The target is N6-L-threonylcarbamoyladenine synthase from Rhodobacterales.

Target sequence: MSDRPAATRPLILAFDTSAAHCAAAVVSGGRILGQRDEAMARGQAERLIPLLEELLAETGHAWGDLDGLAVVTGPGNFTGLRLAVAAARGLSLGLGVPAVGVTVFEALADGSDGDLTVTLHDKRGTLRQRFRDGAPVAEPEAGPAEDAPASGERADLAVVARIALRRLDAAQPPSPLYLRPADATPSSETVPLLDEA

Starting antibody Fv: VH: QVQLVQSGAEVKKPGASVKVSCKASGYTFTGYFIHWVRQAPGQGLEWMGYINPKRDETNYHQNFKDRVTMTRDTSISTAYMELSRLRSDDTAVYYCARSDPLPPSLSAMDPWGQGTTVTVSS VL: DIVMSQSPSSLSASVGDRVTITCKSSQSLFFEAFYQNFLAWYQQKPGKSPKLLIYWASYRASGVPDRFSGSGSGTDFTLTISSLQPEDFATYYCQQYLSGATFGQGTKLEIK

Co-folded model of the target and the binder:
């Protein structure tokens, strides 16, 4: 039986540094209570936790009110992904609440009916994942650049929080989505795996 | 306004117990930790532990874990610290203080209660 | 326990002076996941409870005047009061909160 009163909705803090921004939302039972999206090329590491603190205060909530965390796990900027995932794991451990990783693919596919290929582009080509009725039916793939239109650019944090809410009870620690794993031979261009803390 | 108000001064004999209360107002009591910190005369600050009022979970410093009990009553927004088997070197001012439950396990303490003087003498 | 060492133990100064107090920890207070140092500074006047001045090594708590500033990272931290006022004569404590809580032994700032 949940410890929450019947009238209290689960409170989720969602955040994303996978692109050139620092974004967050406080979401209660699917409703946005507050949100931020601050464009920045640098300084995400220093800005993320203070931004989350400000947003919680603005919505009238404390860290201890949270029932879960939601973090965008990619695809996206490698340094930004590491920052967000590390913060999500650290917050989860300290607050004693689950953290749920949600990919940009999952956020863009959520609520769709029928077959859908979510298409994204990065500097090295096209990324895609196939879905049916909002559920993945294949692993994400990376390939050469294609002319297909992108399905979107960024995850909507309200959607990210909604997905996280459904997964809270079965959550595993979030991990970055790496679509082009490092070649195990040369070390100079190896993309590090983000291990569990 | 956020405030912690502690119970009054106590005089105890060695071997006795003391229970100090800390009543919170102006904020959601269960959303924050309550710490207990003591200060012997002329000495610095010594952390004793904390309670998470939401989960009724405690974390005691090793020096006190055999003698301290931290409790709370969420219906009246009050935390308690009980120290047993008192010795003369337990003479101190005992403070409660609030922190966010921000990881890794603590945040800075703000505000502090006014302090409760406990004197242990034979 | 993480040991905190303050220096100096006491210090005399005049109104208007700039003073610095240092604090060293026995291990790094930098928490990489939050990209913050878990170090606070408190002011305590005789007969009063401590008052938070600085958290995360350099962030002023609400209502704390600009003349108070914190700096440093890792194991070495400094509290600076840029122009002393009569109400600043007090004892100052640093505190780590990365693992439990440990306070420095205090620095007593007295009027000259």
């Amino acid at each position: 039986m949940s410890d929450r009163p019947a009238a209290t909705r689960p409170l989720i803090l969602a955040f994303d540094t996978s692109a050139a921004h620092c974004a967050a939302a406080v979401v209660s039972g699917g409703r946005i209570l507050g949100q931020r999206d601050e464009a920045m090329a640098r300084g995400q590491a220093e800005r993320l936790i203070p931004l989350l603190e400000e947003l919680l205060a603005e919505t009238g909530h404390a860290w201890g009110d949270l029932d879960g965390l939601a973090v965008v796990t990619g695809p996206g900027n490698f340094t930004g992904l590491r920052l967000a995932v590390a913060a999500a794991r650290g917050l989860s451990l300290g607050l004693g609440v689950p953290a749920v990783g949600v990919t940009v693919f999952e956020a863009l596919a959520d609520g769709s009916d029928g077959d859908l290929t979510v298409t994204l582009h990065d500097k090295r080509g096209t990324l895609r994942q196939r879905f049916r009725d909002g559920a993945p039916v294949a692993e994400p793939e990376a390939g050469p650049a294609e002319d297909a239109p992108a399905s979107g650019e960024r995850a909507d944090l309200a959607v990210v929080a909604r997905i996280a809410l459904r997964r809270l009870d079965a959550a595993q620690p979030p991990s970055p989505l790496y679509l082009r794993p490092a070649d195990a031979t040369p070390s100079s261009e190896t993309v590090p795996l983000l291990d569990e803390a | 306004q956020v405030q912690l108000v502690q119970s009054g001064a106590e005089v105890k004999k060695p071997g006795a117990s003391v229970k100090v209360s800390c009543k919170a107002s102006g904020y959601t009591f269960t959303g924050y930790f309550i710490h207990w910190v003591r200060q012997a005369p002329g000495q610095g600050l010594e952390w004793m532990g904390y309670i998470n009022p939401k989960r009724d979970e405690t974390n005691y410093h090793q020096n006190f874990k055999d003698r301290v009990t931290m409790t709370r009553d969420t219906s009246i927004s009050t935390a308690y610290m009980e120290l047993s088997r008192l010795r003369s070197d337990d003479t101190a001012v005992y403070y409660c203080a609030r922190s966010d439950p921000l990881p890794p396990s603590l945040s800075a303490m703000d505000p502090w209660g006014q302090g409760t003087t406990v004197t242990v003498s034979s | 326990d993480i040991v905190m060492s303050q220096s100096p133990s006491s210090l005399s100064a005049s109104v208007g002076d700039r003073v610095t107090i240092t604090c060293k920890s026995s291990q790094s207070l930098f928490f990489e996941a939050f990209y913050q140092n878990f170090l606070a500074w408190y002011q305590q006047k005789p007969g009063k409870s401590p008052k938070l001045l600085i958290y995360w090594a350099s962030y002023r708590a609400s209502g704390v005047p600009d003349r108070f500033s914190g700096s440093g990272s890792g194991t070495d931290f400094t509290l600076t009061i840029s122009s002393l006022q009569p109400e600043d004569f007090a004892t100052y404590y640093c505190q780590q909160y990365l693992s439990g809580a440990t306070f420095g032994q205090g620095t007593k700032l007295e009027i000259k």

All structures and outcomes here come from a model's predictions of the interface, and none has been measured.

The first mutant carries p.Tyr35Asp in the light chain (LC), which, like the heavy chain (HC), is numbered sequentially. This CDR-L1 tyrosine rests against target Ala45 and Glu46. The replacement is predicted to be strongly deleterious, so the starting design remains the current lead. No reliable binding mode emerges, probably because the ring is lost, and a negative charge near target Glu46 may add to the cost.

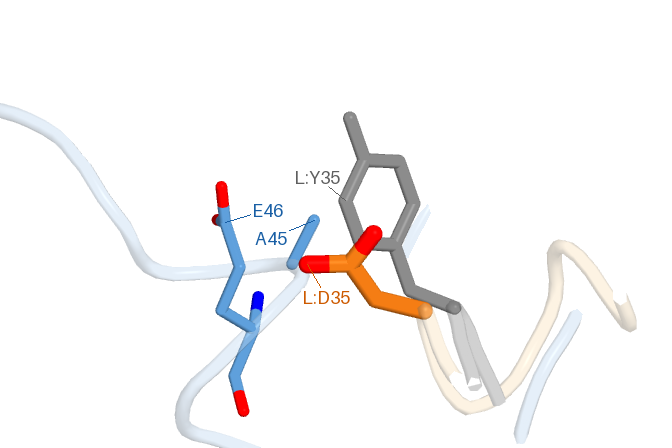
LC p.Tyr35Asp laid onto the lead's pose beside target Ala45 and Glu46, with the old side chain gray, the new one orange and target residues blue. Only one of the repeated predictions is pictured each time, with dashes for its possible hydrogen bonds; some don't hold up in repeat predictions, and the text doesn't count them.

HC p.Pro103Ser changes a CDR-H3 proline that lies against Gly90, Leu91 and Gly94 of a target helix. Computed binding goes down. The serine finds no steady contact and the pose shifts: HC Arg55 gains a hydrogen bond to the target Gly96 backbone, while LC Trp56 leaves target Pro50. Serine may be too small and polar for this patch.

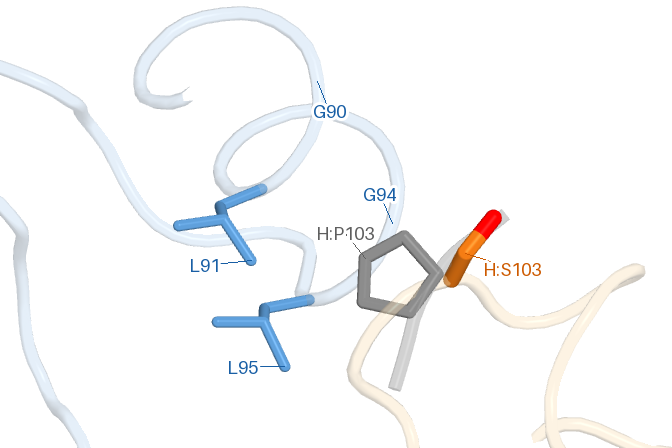
HC p.Pro103Ser with target Gly90, Leu91, Gly94 and Leu95.

The next mutant pairs HC p.Leu102Val in CDR-H3 with LC p.Trp56Leu in CDR-L2. The original leucine touches target Trp63, and the tryptophan covers target Ile49 and Pro50. The pair is predicted to be neutral and is not kept. The valine meets target Trp63, Leu91 and Leu95, whereas the new leucine only grazes target Glu53. A gain may offset a loss, though neither replacement is tested alone.

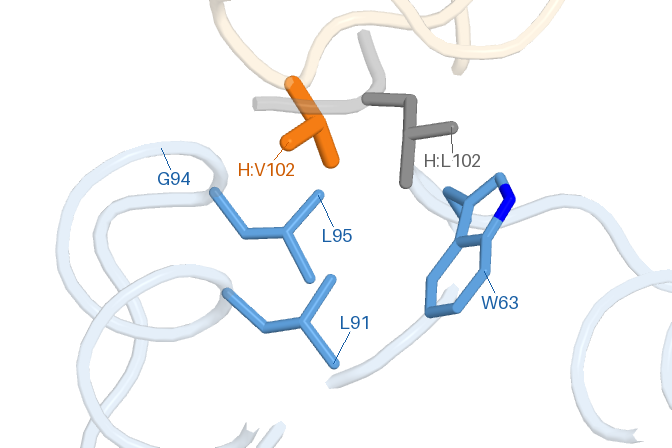
HC p.Leu102Val with target Trp63, Leu91, Gly94 and Leu95.

HC p.Pro103Gln revisits the proline on target Gly90, Leu91 and Gly94. Computed binding is about the same, and the current lead stands. Glutamine just brushes target Gly94, but HC Leu106 now settles against target Ile49 and Trp63. That hydrophobic contact, which the serine mutant does not gain, may make up for the missing proline.

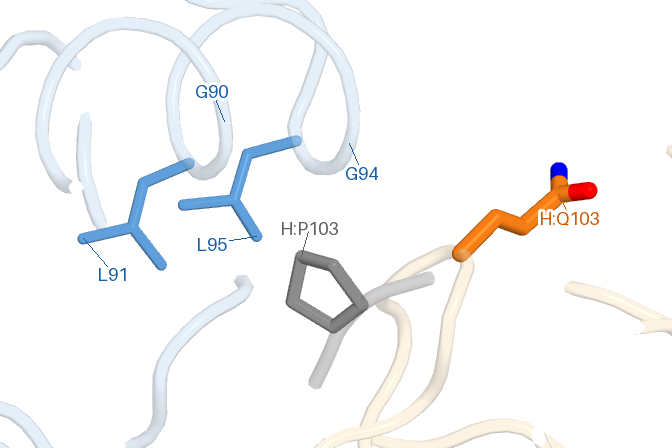
HC p.Pro103Gln with target Gly90, Leu91, Gly94 and Leu95.

LC p.Tyr35Ala and LC p.Tyr59Asn replace the tyrosine on target Ala45 and Glu46 and a CDR-L2 tyrosine that skims target Glu46 and Pro50. This mutant greatly underperforms in silico and cannot be placed with confidence. The two effects are inseparable, but together with the aspartate mutant they suggest that the LC Tyr35 ring matters.

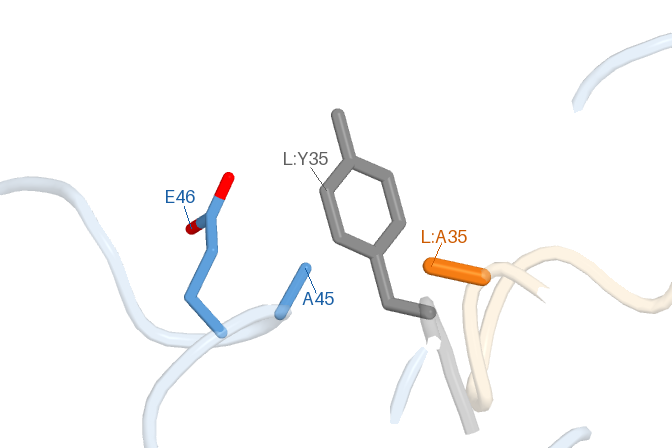
LC p.Tyr35Ala with target Ala45 and Glu46.

LC p.Tyr59Trp enlarges the ring that lightly touches target Glu46 and Pro50. The predicted effect is negative. Tryptophan does sit against target Pro50, so the contacts leave the decline unexplained.

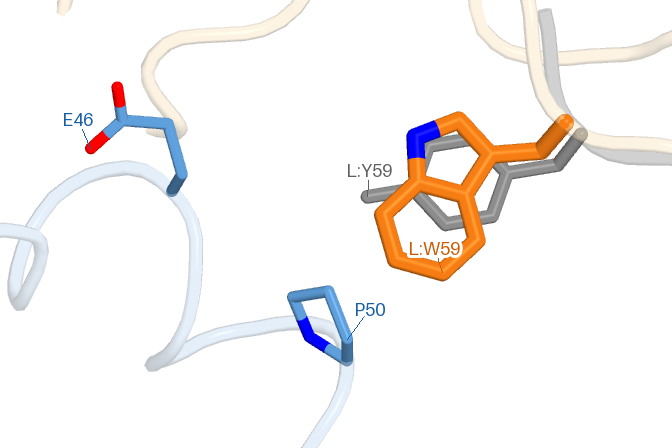
LC p.Tyr59Trp with target Glu46 and Pro50.

HC p.Lys54His comes together with HC p.Pro103Ser. The CDR-H2 lysine grazes target Gly64 and Leu66, while the proline meets target Gly90, Leu91 and Gly94. Computed binding goes down sharply, and no dependable pose results. Since the serine alone costs less, the histidine probably adds to the damage.

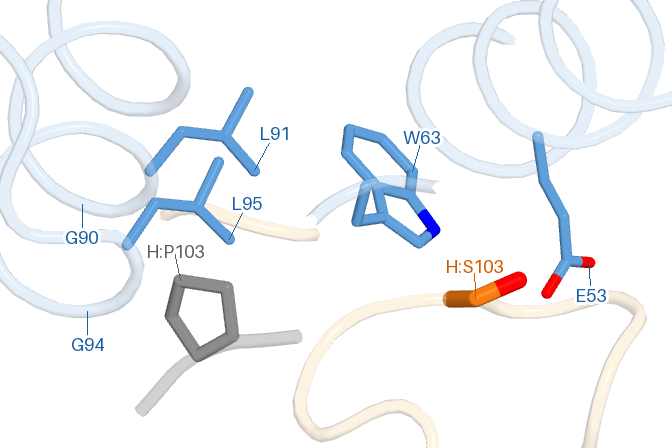
HC p.Pro103Ser laid onto the lead's pose, with target Glu53, Trp63, Gly90, Leu91, Gly94 and Leu95.

LC p.Tyr55Trp alters a framework tyrosine in marginal contact with target Glu53. It is predicted to be highly deleterious. The placement becomes uncertain, perhaps because the bulkier ring does not fit at the base of CDR-L2.

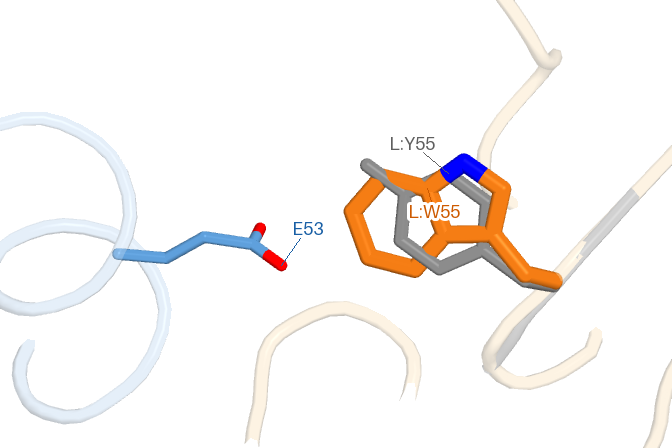
LC p.Tyr55Trp laid onto the lead's pose beside target Glu53.

HC p.Pro101Tyr replaces a CDR-H3 proline nestled against target Trp63 and Leu95. The mutant underperforms the current lead in silico by a wide margin, yielding no convincing complex. Tyrosine may crowd the site, or the loop may depend on proline's rigidity.

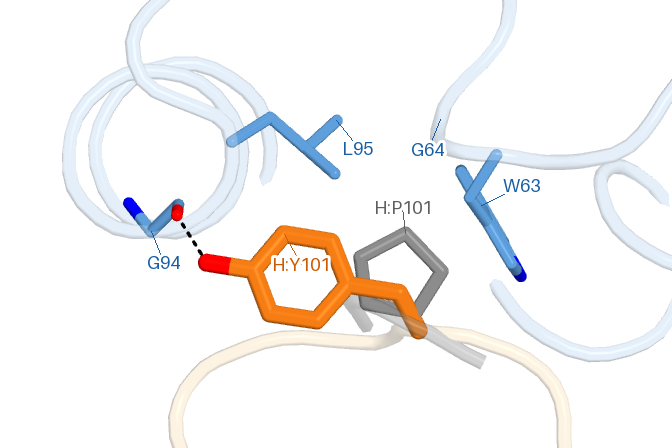
HC p.Pro101Tyr with target Trp63, Gly64, Gly94 and Leu95.

HC p.Pro104Met replaces another CDR-H3 proline, one with no steady target contact. The predicted effect is positive, and this mutant becomes the current lead. Methionine only brushes target Leu194, but the pose shifts and HC Leu106 comes to rest on target Trp63. The benefit may therefore be indirect, with a freer backbone letting the loop settle differently.

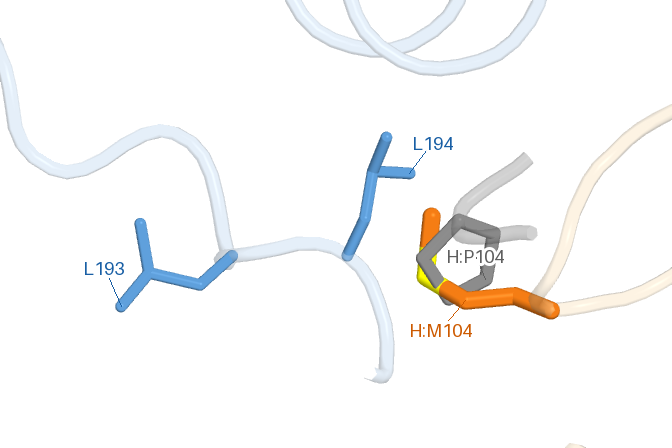
HC p.Pro104Met with target Leu193 and Leu194.

LC p.Phe34Met changes a CDR-L1 ring that contacts target Ile49, Gly90 and Leu91. Computed binding goes down steeply, leaving no trustworthy pose. Methionine is also hydrophobic, so the patch seems to need the broad, rigid shape of phenylalanine.

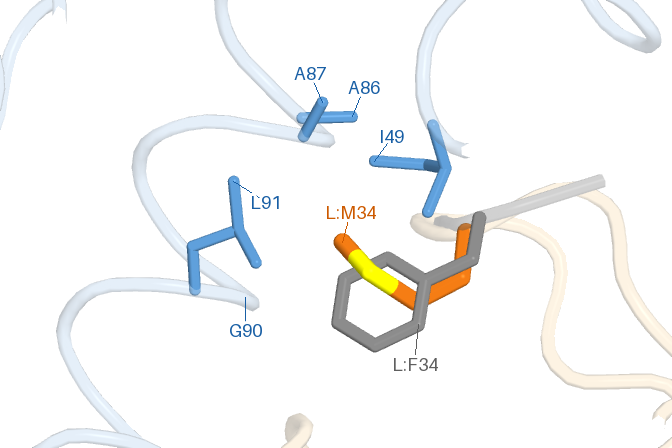
LC p.Phe34Met with target Ile49, Ala86, Ala87, Gly90 and Leu91.

HC p.Gly31Ser adds a side chain in CDR-H1, where glycine scarcely reaches target Gly64. The replacement is predicted to be beneficial and joins HC Met104 in the current lead. Serine lies against target Gly64 and hydrogen bonds to target Asp65. Its small hydroxyl group likely suits the carboxylate without crowding it.

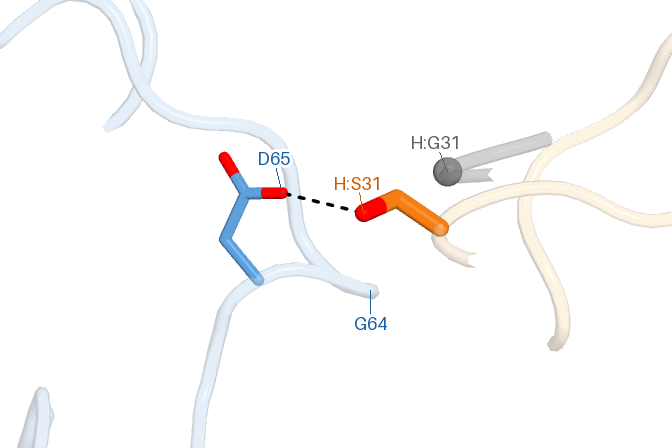
HC p.Gly31Ser with target Gly64 and Asp65.

LC p.Phe31Tyr and LC p.Gln36Leu both fall in CDR-L1. The phenylalanine has no consistent partner, and the glutamine skims target Glu46 and Pro50. The mutant outperforms the current lead in silico, and both replacements are carried forward. Tyrosine now leans on target Leu194 and leucine on target Ile49. Wider hydrophobic contact is a plausible reason, although neither can be credited separately.

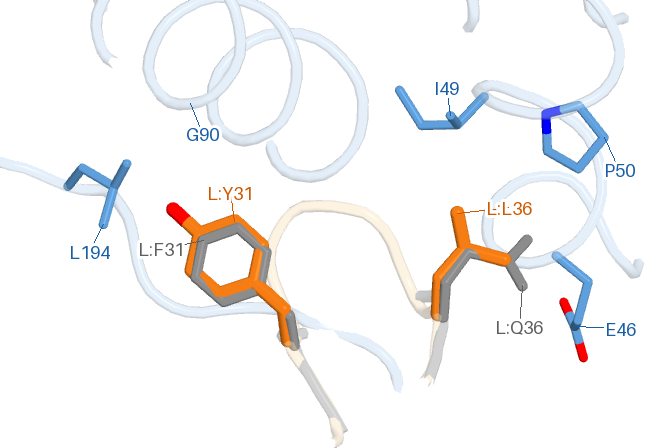
LC p.Gln36Leu and LC p.Phe31Tyr with target Glu46, Ile49, Pro50, Gly90 and Leu194.

HC p.Ser31Asp is combined with LC p.Tyr59Trp. The serine engages target Gly64 and Asp65, and the tyrosine by now rests on target Pro50. The predicted effect is strongly negative, with no reliable pose. Aspartate would likely trade a hydrogen bond for repulsion from target Asp65, but the tryptophan, already unfavorable alone, may share the blame.

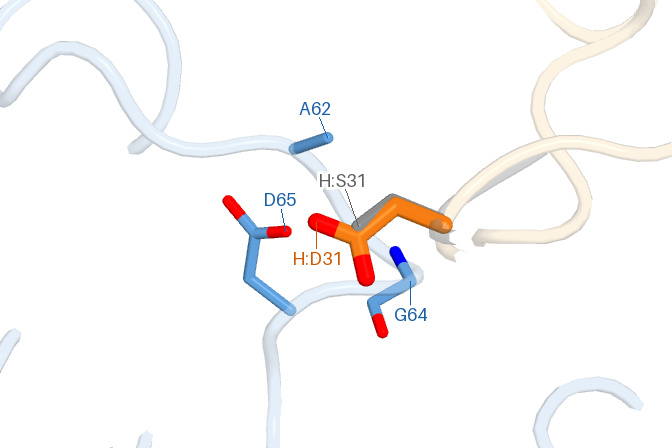
HC p.Ser31Asp laid onto the lead's pose, with target Ala62, Gly64 and Asp65.

HC p.Met104Asp and HC p.Leu106Thr make CDR-H3 more polar. In the current lead the methionine has no steady contact, while the leucine touches target Trp63. Computed binding goes down a long way. Aspartate grazes target Leu93 and Gly94, and threonine holds no contact. HC Pro103 regains target Leu91 and Gly90, but LC Ala33 leaves target Ala86 and LC Tyr55 loses a hydrogen bond to target Glu53. Removing the hydrophobic side chains appears to disturb the fit of both chains.

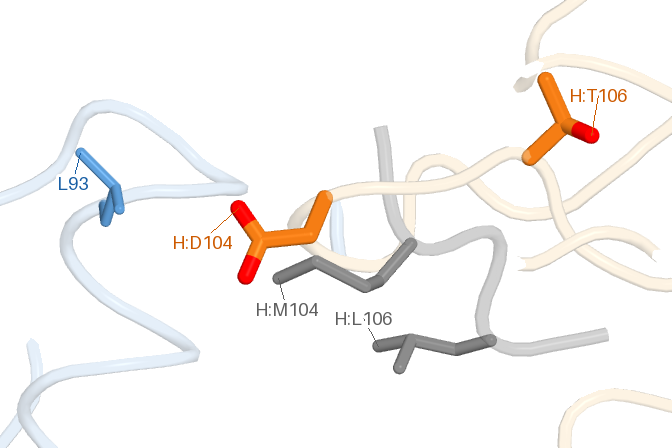
HC p.Leu106Thr and HC p.Met104Asp near target Leu93, with the lead laid onto the mutant's pose.

HC p.Met109Phe changes a CDR-H3 residue without stable target contact. It is predicted to be neutral and is not adopted. Phenylalanine also stays clear of the target, which probably explains why little changes.

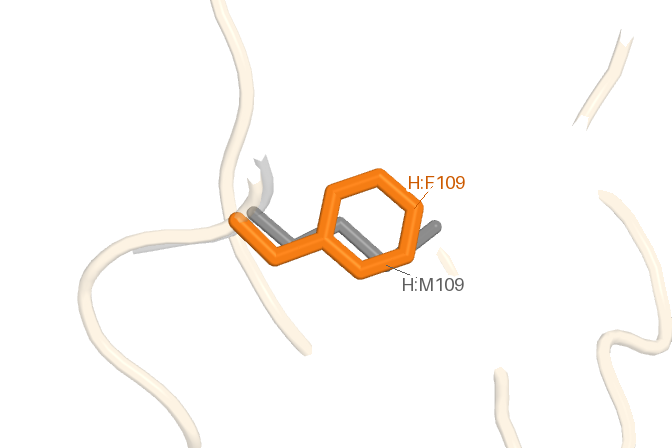
HC p.Met109Phe, with no target residue close enough to be drawn.

The best design overall carries HC p.Gly31Ser, HC p.Pro104Met, LC p.Phe31Tyr and LC p.Gln36Leu. It far outperforms the starting antibody in silico, and its interface is predicted with confidence.

Final sequence: VH: QVQLVQSGAEVKKPGASVKVSCKASGYTFTSYFIHWVRQAPGQGLEWMGYINPKRDETNYHQNFKDRVTMTRDTSISTAYMELSRLRSDDTAVYYCARSDPLPMSLSAMDPWGQGTTVTVSS VL: DIVMSQSPSSLSASVGDRVTITCKSSQSLFYEAFYLNFLAWYQQKPGKSPKLLIYWASYRASGVPDRFSGSGSGTDFTLTISSLQPEDFATYYCQQYLSGATFGQGTKLEIK

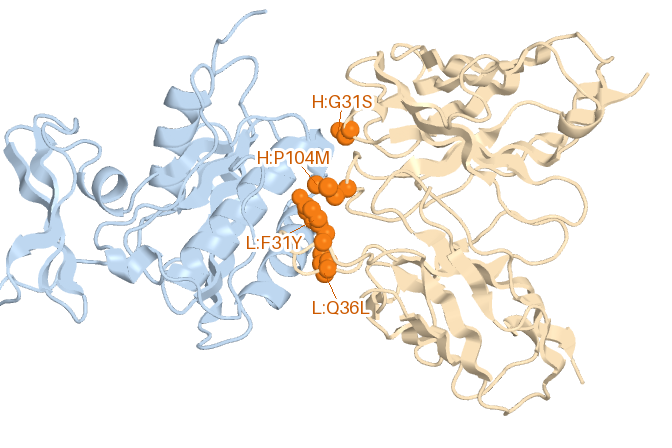
The final complex, with the target pale blue, the binder pale orange and the side chains that differ from the start as orange spheres.

Against this target, the predictions favor an aromatic, hydrophobic LC surface laid across the helices. LC Phe34 covers target Ile49, Ala87, Gly90 and Leu91, LC Tyr35 covers target Ala45 and Glu46, and LC Leu36, Trp56 and Tyr59 gather around target Ile49 and Pro50. LC Tyr31 and Glu32 extend the interface to the target loop bearing Val191, Pro192 and Leu194. In CDR-H3, the favored arrangement puts HC Asp100 and the hydrophobic Leu106 against target Trp63, keeps proline at 101, has methionine at 104, and uses proline at 103, where the starting design also tolerates glutamine.

The favored polar contacts are hydrogen bond donors: HC Ser31 to target Asp65, LC Tyr55 to target Glu53, and HC Lys54 and Arg55 to the target backbone at Gly64 and Gly96, respectively. The predictions argue against removing the rings at LC 34 and 35, enlarging LC Tyr55 or Tyr59 to tryptophan, and placing tyrosine at HC 101 or serine at HC 103. More tentatively, they disfavor new acidic side chains beside target Glu46 or Asp65, and polar residues at HC 104 and 106 together.